The target is the bacterial small ribosomal subunit protein bS18.

Target sequence: MKRDRRRSRRRVCSFCVDKVEHVDYKDVGKLRRYITERGKILPRRISGNCAKHQRQVTIAIKRARMIALLPYTAE

Starting nanobody, numbered sequentially along the chain: QVQLVQSGGGLVQAGGSLRLSCAASVRLDDLLLMGWYRQAPGKQRELVADISVDGSTLYADSGKGRFTISRDNAKNTVYLQMNRLKPEDTAVYYCHADLFDDIDDIAWGQGTQVTVSS

The predicted pose of the binder on its target:
């Protein structure tokens, strides 16, 4: 999604489109899309994820942080 | 604030089994992730296993195939069943829990010693 696209428009969960059953905590490149520059996890209204996949993304990010693959919040 | 109370552990001979318990002061459905870390003397704390609110599990390679993590929502308790224990499993085991929507609010249990004698 381009930066200038409005978040108020319909959002589609990319994980649903790609038929992802489980979010892989080792795929840090994909997970970085769902954290801010400061390392905060994006809320659902910004990520566009469905509730199920948002929960999985949050779990995956937390697992990746526990083994130091992703940063915690910078503040 | 979430309190985690650990039980189980102790001294066991190699090949034996132990079950660790971690009781939470809140409903498990209010916790995103619960799991176990361990720390042997002179070593860094390492992940052993975790289980998510959705039931998905993660196991570290060191215990994969021997350890099973599970939830009992009625008792607000997570269990770590450890089978075929080895002296290398000797460590202090720490339960942890992550809350929903608060990345920096991690609760830790008090720790329990597991000693596996040869």
């Amino acid at each position: 999604m381009k930066r200038d696209r409005r978040r108020s428009r319909r959002r589609v969960c990319s994980f649903c489109v790609d038929k992802v059953e489980h979010v892989d905590y080792k795929d840090v490149g994909k997970l970085r899309r769902y954290i801010t520059e400061r390392g905060k996890i994006l809320p659902r209204r910004i990520s566009g994820n469905c509730a199920k996949h948002q929960r999985q993304v949050t779990i995956a990010i937390k697992r990746a942080r526990m083994i130091a693959l992703l940063p915690y919040t910078a503040e | 604030q979430v309190q985690l109370v650990q039980s189980g552990g102790g001294l066991v001979q190699a090949g034996g089994s132990l079950r660790l318990s971690c009781a939470a002061s809140v409903r498990l459905d209010d916790l995103l992730l619960m799991g176990w870390y361990r720390q042997a003397p002179g070593k860094q704390r390492e992940l052993v296993a975790d289980i998510s609110v959705d039931g998905s599990t993660l196991y570290a390679d060191s215990g994969k195939g021997r350890f099973t993590i599970s939830r009992d929502n009625a008792k607000n308790t997570v269990y770590l069943q450890m089978n075929r224990l080895k002296p290398e499993d000797t460590a202090v085991y720490y339960c942890h829990a992550d809350l929903f929507d608060d990345i920096d609010d991690i609760a830790w249990g008090q720790g329990t010693q597991v000693t596996v004698s040869s």

All structures and binding outcomes here are predictions from modeled interfaces, not measurements.

## Step 1: S52R, D104Y

S52R with D104Y is strongly disfavored by the calculation, and the starting design remains the running best. The binder's S52, in CDR2, rests against target I59, while its D104, in CDR3, only grazes target Y72 and T73. The variant cannot be placed reliably. Arginine may be too long and too positive for a spot near target R63, though the tyrosine could also contribute.

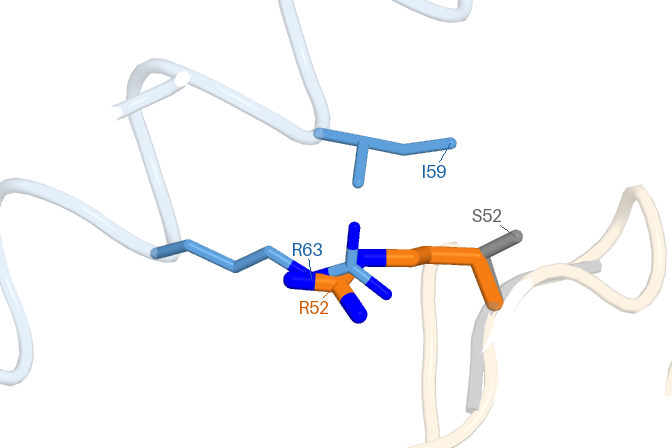
S52R, laid onto the earlier design's pose, near target I59 and R63, with the old side chain gray, the new one orange and target residues blue. The close-ups each come from a single predicted structure, whose polar contacts are dashed; a bond that most other predictions lack is treated as absent in the text.

## Step 2: L33E, D54N

Predicted binding is sharply reduced by L33E and D54N, so both are dropped. In CDR1, L33 lies against target R63 and M66; in CDR2, D54 forms a salt bridge with target R55. No dependable pose emerges. Putting a charge beside methionine and neutralizing an arginine's partner are both plausible costs.

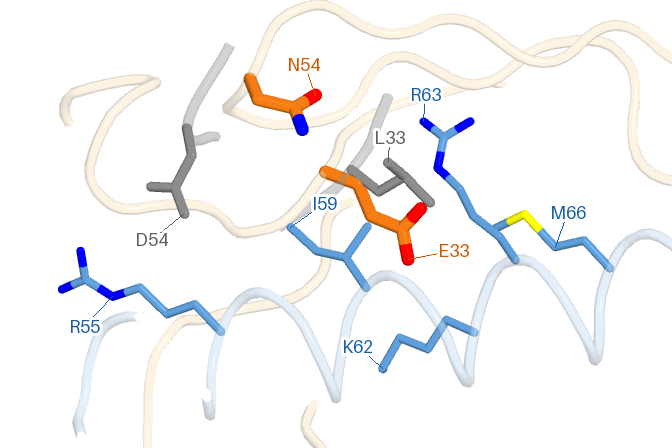
L33E and D54N with target R55, I59, K62, R63 and M66.

## Step 3: H96W, L99S

The CDR3 pair H96W and L99S is computed to be favorable and becomes the running best. Tryptophan covers target M66 as histidine did, with a broader nonpolar face. Serine keeps the hydrogen bond to target K62, which comes from the backbone and needs no leucine.

The binder's framework also engages: Y37 hydrogen-bonds to the backbone of target M66, and L47 meets target I67, although CDR2's V53 leaves target R55. A better fit around the methionine may explain the gain, but neither mutation is tested alone.

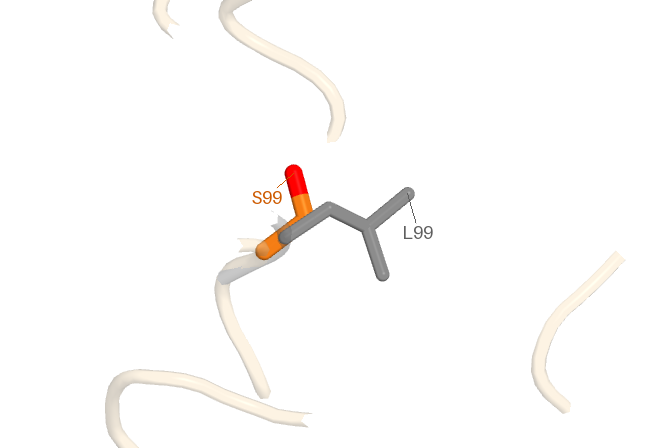
L99S, with no target residue close enough to be drawn.

## Step 4: D50E, S56D

With D50E and S56D in CDR2, the nanobody is predicted to bind more weakly, and neither is kept. Glutamate preserves D50's packing and salt bridge with target R63. Aspartate adds another bridge to that arginine but gives up the backbone and side-chain hydrogen bonds of S56. The binder's L33 also reaches target I59. Target R63 seems to prefer the existing hydrogen-bond arrangement to extra negative charge.

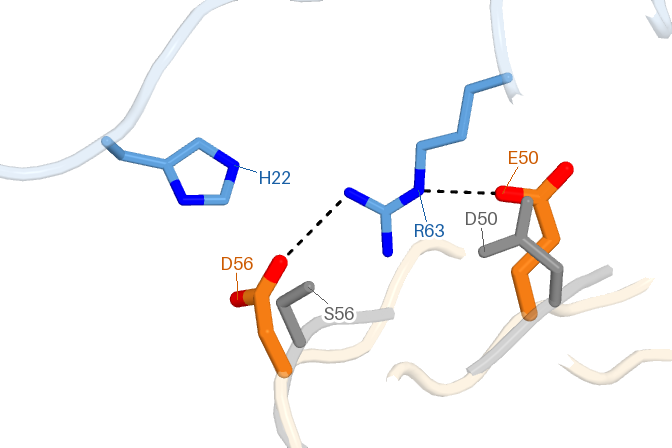
D50E and S56D with target H22 and R63.

## Step 5: S52Y, F100Y

S52Y plus F100Y is far inferior by the score and is set aside. The binder's F100, in CDR3, only brushes target R55, and the variant's placement is too uncertain to show new contacts. F100Y adds just a hydroxyl, whereas S52Y puts a whole ring where serine meets target I59, making crowding there the likelier cause.

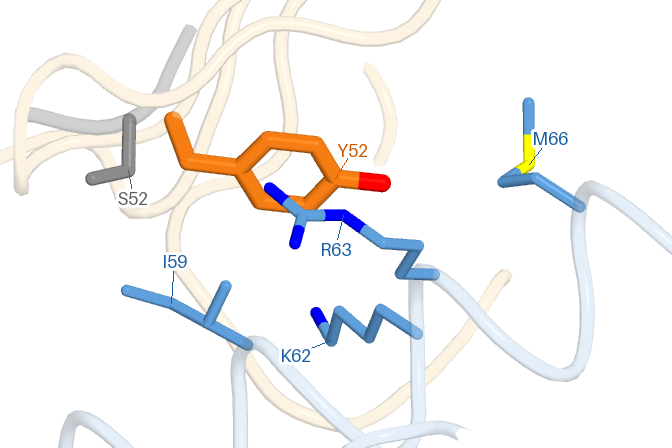
S52Y with target I59, K62, R63 and M66.

## Step 6: D50S, D98N

The calculation heavily disfavors D50S with D98N, leaving the running best in place. The binder's D50 pairs with target R63, and its D98, in CDR3, with target K62. Both charges go at once, and no convincing pose remains. This suggests that the basic helix needs at least one of these acidic partners.

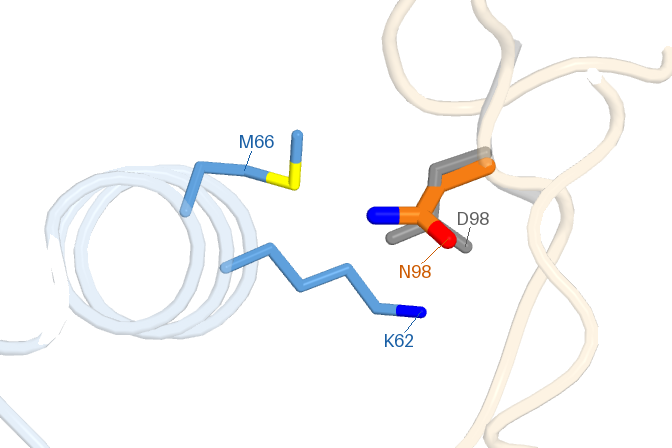
D98N with target K62 and M66.

## Step 7: S52V, S99D, D102Y

S52V, S99D and D102Y together are computed to be unfavorable and are not carried forward. Valine still meets target I59, but D99 loses the backbone hydrogen bond to target K62. In CDR3, D102 had packed against target K40 and I41, hydrogen-bonded to the I41 backbone and paired with target R65; tyrosine merely skims target T58.

The binder's Y37 also loses its hydrogen bond, and its L32 and L33 shed some packing. New contacts from binder L47 to target R63 and binder I106 to target M66 apparently cannot make up for the loosened CDR3.

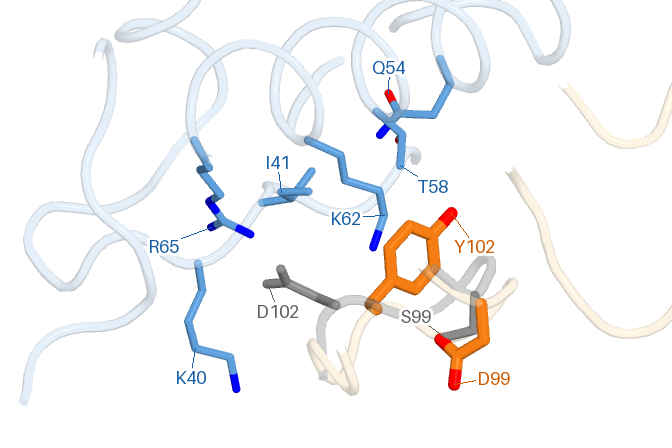
D102Y and S99D with target K40, I41, Q54, T58, K62 and R65.

## Step 8: L32A, S52T, D102N

Predicted binding is improved by L32A, S52T and D102N, and all three enter the running best. In CDR1, alanine largely gives up leucine's packing against target T58, I59 and K62. Threonine stays on target I59. Asparagine keeps the hydrogen bond to the backbone of target I41, without aspartate's packing or salt bridge.

Meanwhile, the binder's V53 reaches target I59, and its F100 settles against target R55 and I59. Shrinking residue 32 may make room for them, though the credit belongs to the set.

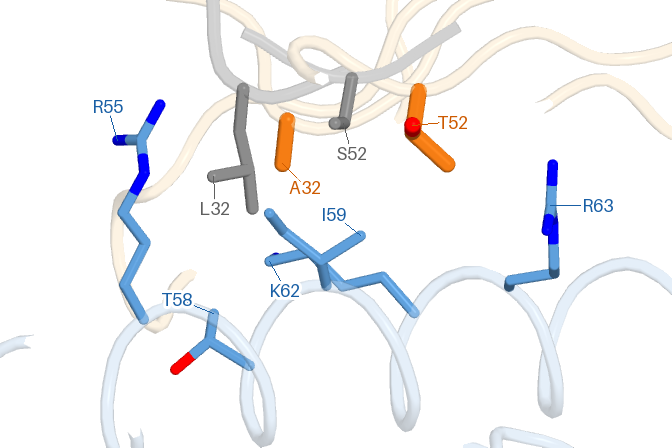
L32A and S52T with target R55, T58, I59, K62 and R63.

## Step 9: L58Y, W96M

The variant with L58Y and W96M is inferior by the score, so the running best stands. The binder's L58, in CDR2, spans target Y25, R63 and I67, and tyrosine loses the Y25 contact. Methionine at 96 still touches target M66, while the binder's L33 shifts from target R63 to M66. Leucine may fit its patch better than a rigid ring, and a flexible methionine may cover less than tryptophan.

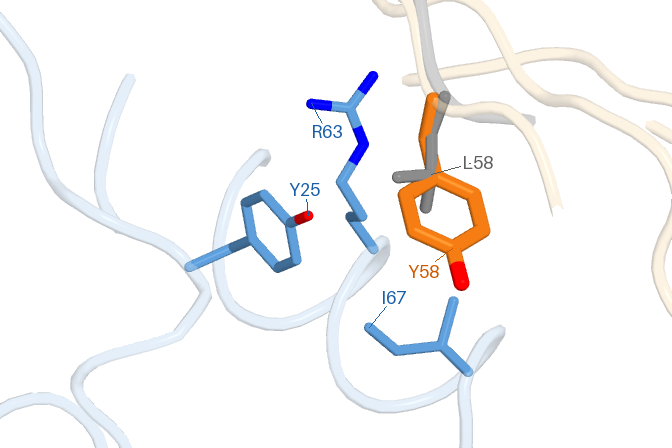
L58Y with target Y25, R63 and I67.

## Step 10: L33W, D98A, S99G

Combining L33W, D98A and S99G greatly reduces predicted binding, and none is retained. All three binder positions contact target K62: L33 by packing, D98 by packing and a salt bridge, and S99 through its backbone. The model finds no trustworthy pose. Added bulk, lost charge and a more flexible loop could each disturb this site.

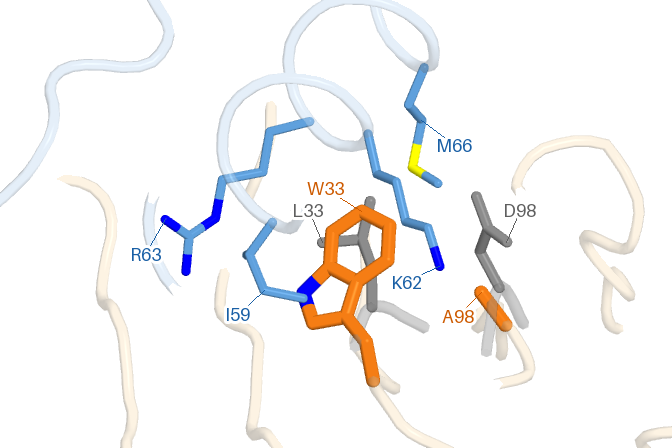
L33W and D98A with target I59, K62, R63 and M66.

## Step 11: T52W, D104I

T52W with D104I is computed to be highly unfavorable and is discarded. In the running best, T52 sits on target I59 and D104 bridges to target R65; the variant has no reliable placement. Every large residue tried at binder position 52 has accompanied a lost pose, which points to limited room, although each came with another mutation.

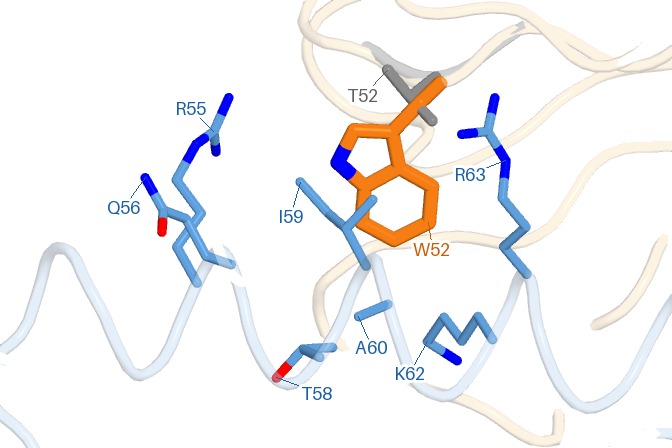
T52W, laid onto the earlier design's pose, with target I59 and its neighbors, including R55, K62 and R63.

## Step 12: V53R, T57D, W96F

A nanobody carrying V53R, T57D and W96F is predicted to bind far more weakly, and the running best is unchanged. The binder's V53 rests on target I59, its T57 in CDR2 grazes target R63, and its W96 covers target M66. The new pose is unresolved. Since histidine and methionine at 96 both allow a pose, arginine on a hydrophobic spot of a basic helix is a likelier culprit than phenylalanine.

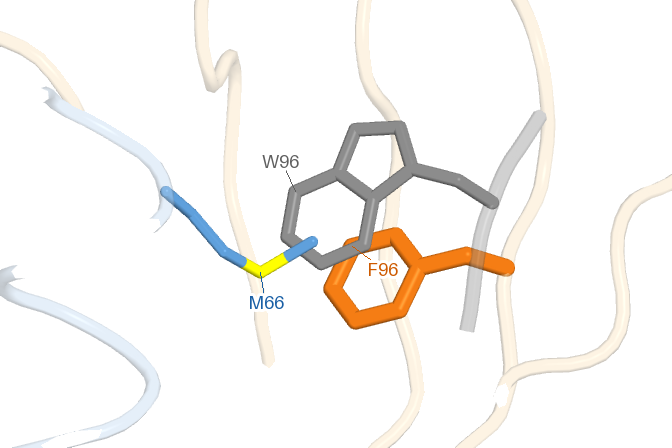
W96F with target M66.

## Step 13: W96H, N102D

The reversions W96H and N102D leave predicted binding essentially unchanged and are not adopted. Histidine still meets target M66, now joined by the binder's L33 and W108, though L33 leaves target K62. Aspartate keeps the hydrogen bond to the backbone of target I41 and regains packing on K40 and I41. Binder D104 also meets target Y72. Either both positions tolerate the exchange or the effects cancel.

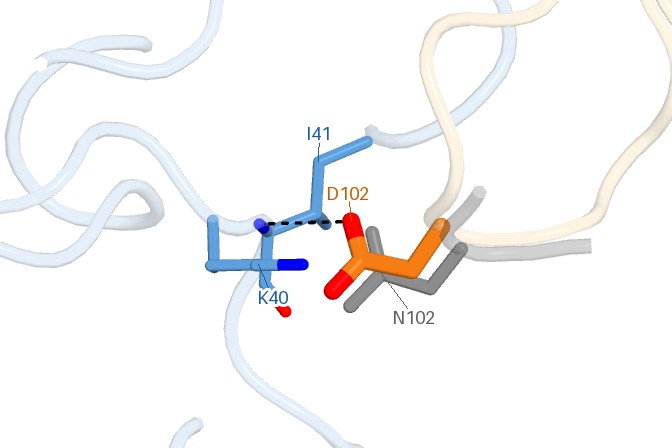
N102D with target K40 and I41.

## Step 14: W96H, S99G

Paired with S99G, W96H is disfavored by the calculation, and the running best keeps W96 and S99. Histidine maintains the contact with target M66, and glycine the backbone hydrogen bond to target K62, so the contacts do not explain the decline. Glycine may make CDR3 harder to hold in its bound shape.

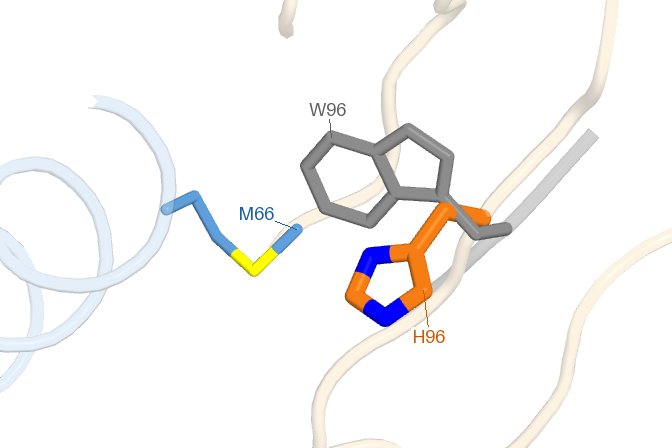
W96H with target M66.

## Step 15: F100H, D104N

Predicted binding is reduced with F100H and D104N, and both are left behind. Histidine loses phenylalanine's packing on target R55 and I59, making only glancing contact with target T58 and K62. Asparagine loses the salt bridge to target R65. The smaller, more polar ring probably suits the isoleucine poorly, but the two losses cannot be separated.

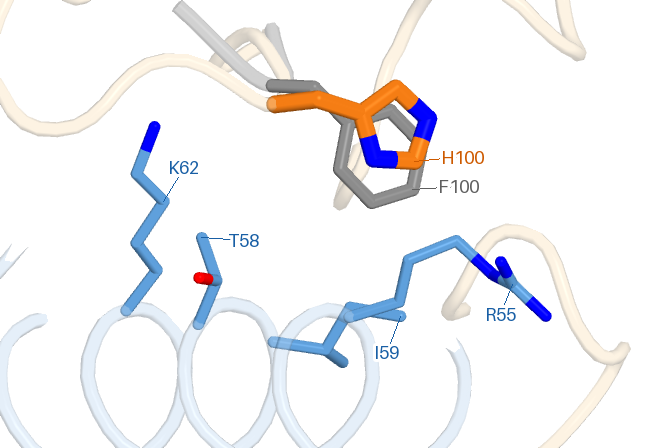
F100H with target R55, T58, I59 and K62.

## Step 16: A32V, F100E, D104S

By the score, A32V with F100E and D104S is much inferior to the running best, which stays. Valine packs against target K62, and serine replaces the salt bridge to target R65 with a hydrogen bond. Glutamate at 100 finds no lasting partner, and the binder's V53 also leaves target I59. Even near an arginine, charge seems a poor substitute for hydrophobic cover.

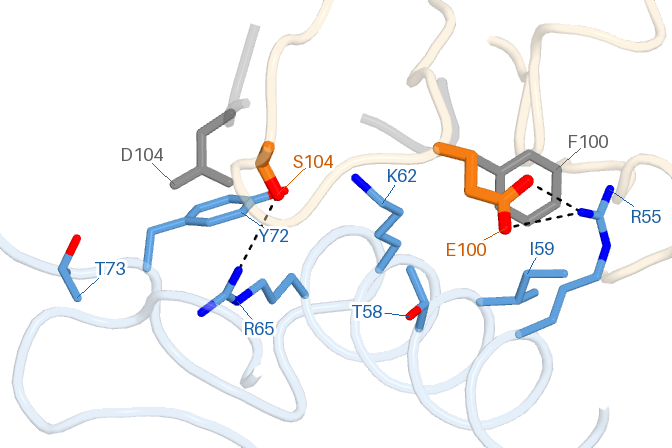
F100E and D104S with target R55, T58, I59, K62, R65, Y72 and T73.

## Step 17: A32Q, I103R

A32Q and I103R are computed to be unfavorable as a pair and are not kept. Glutamine gains a hydrogen bond to target K62. In CDR3, I103 had lightly touched that lysine, whereas arginine makes no stable contact, perhaps repelled by the basic surface.

The binder's L33 moves from target K62 and R63 to I59, and its L47 reaches target R63. Binder R45 replaces Y37 in bonding to the backbone of target M66. The new bonds may come at the price of a shifted fit.

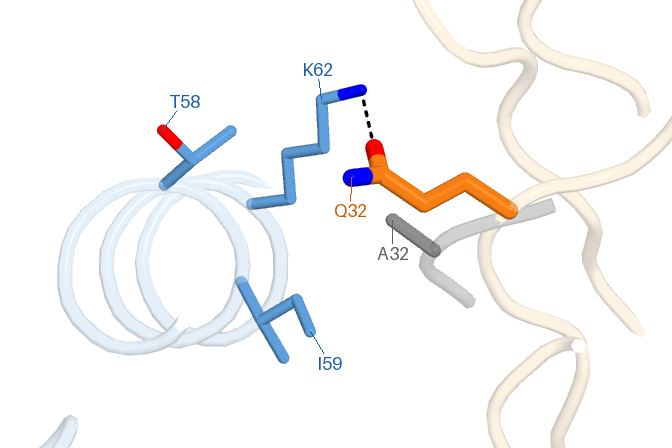
A32Q with target T58, I59 and K62.

## Step 18: D101E, D104A

The calculation favors the CDR3 mutations D101E and D104A, which join the running best. Glutamate retains the backbone hydrogen bond to target K62. Alanine gives up the salt bridge to target R65 and lies against target Y72.

The binder's N102 adds a backbone-to-backbone hydrogen bond with target I41, and its I103 gains packing on target K40 and a backbone hydrogen bond to target K62. The loop appears to seat more closely, making the R65 bridge dispensable here, though either mutation could be responsible.

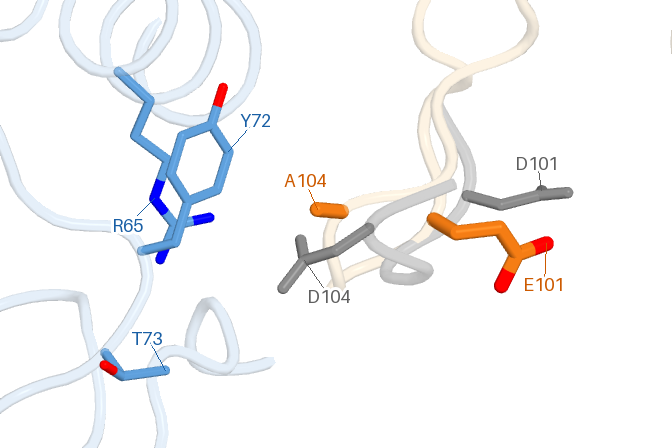
D104A and D101E with target R65, Y72 and T73.

## The final design

The overall best carries L32A, S52T, H96W, L99S, D101E, D102N and D104A. It is predicted to bind far more tightly than the start, with moderate confidence in the modeled interface.

Final sequence: QVQLVQSGGGLVQAGGSLRLSCAASVRLDDLALMGWYRQAPGKQRELVADITVDGSTLYADSGKGRFTISRDNAKNTVYLQMNRLKPEDTAVYYCWADSFENIADIAWGQGTQVTVSS

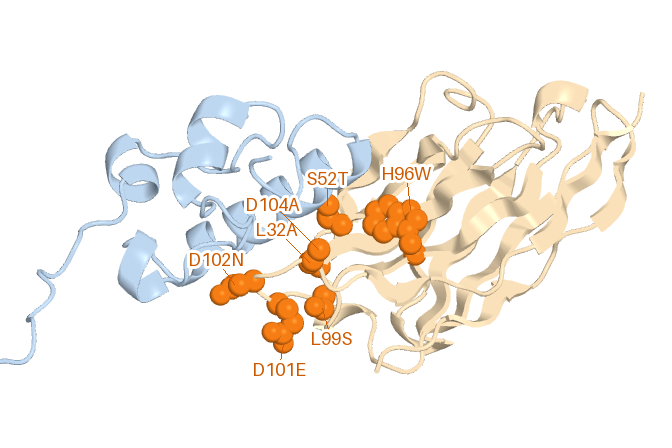
The final complex, with the target pale blue, the binder pale orange and side chains that differ from the start as orange spheres.

## What the predictions favor

The target's helix from R55 to I67 carries most of the interface. The predictions favor acidic partners in specific places: binder D54 for target R55, D98 for K62, and D50 for R63, supported by the hydrogen bonds of binder S56.

Around these charges, they favor nonpolar cover. Binder V53, F100 and a small residue at 52 meet target I59. Binder W96 and Y37 cover target M66, with histidine workable at 96 alongside D102. Binder L47 and L58 meet target I67, and L33 lies along target K62 and R63. Alanine at binder position 32 seems to leave useful room.

CDR3 does best when its backbone can bond to target K62 and I41, with serine at 99, asparagine or aspartate at 102, and alanine at 104 against target Y72 in the presence of E101.

The calculations argue against bulk at binder position 52, added arginines, polar replacements for F100, and neutralizing the acids that face the helix. Because every step combines mutations, these preferences for individual positions remain inferences.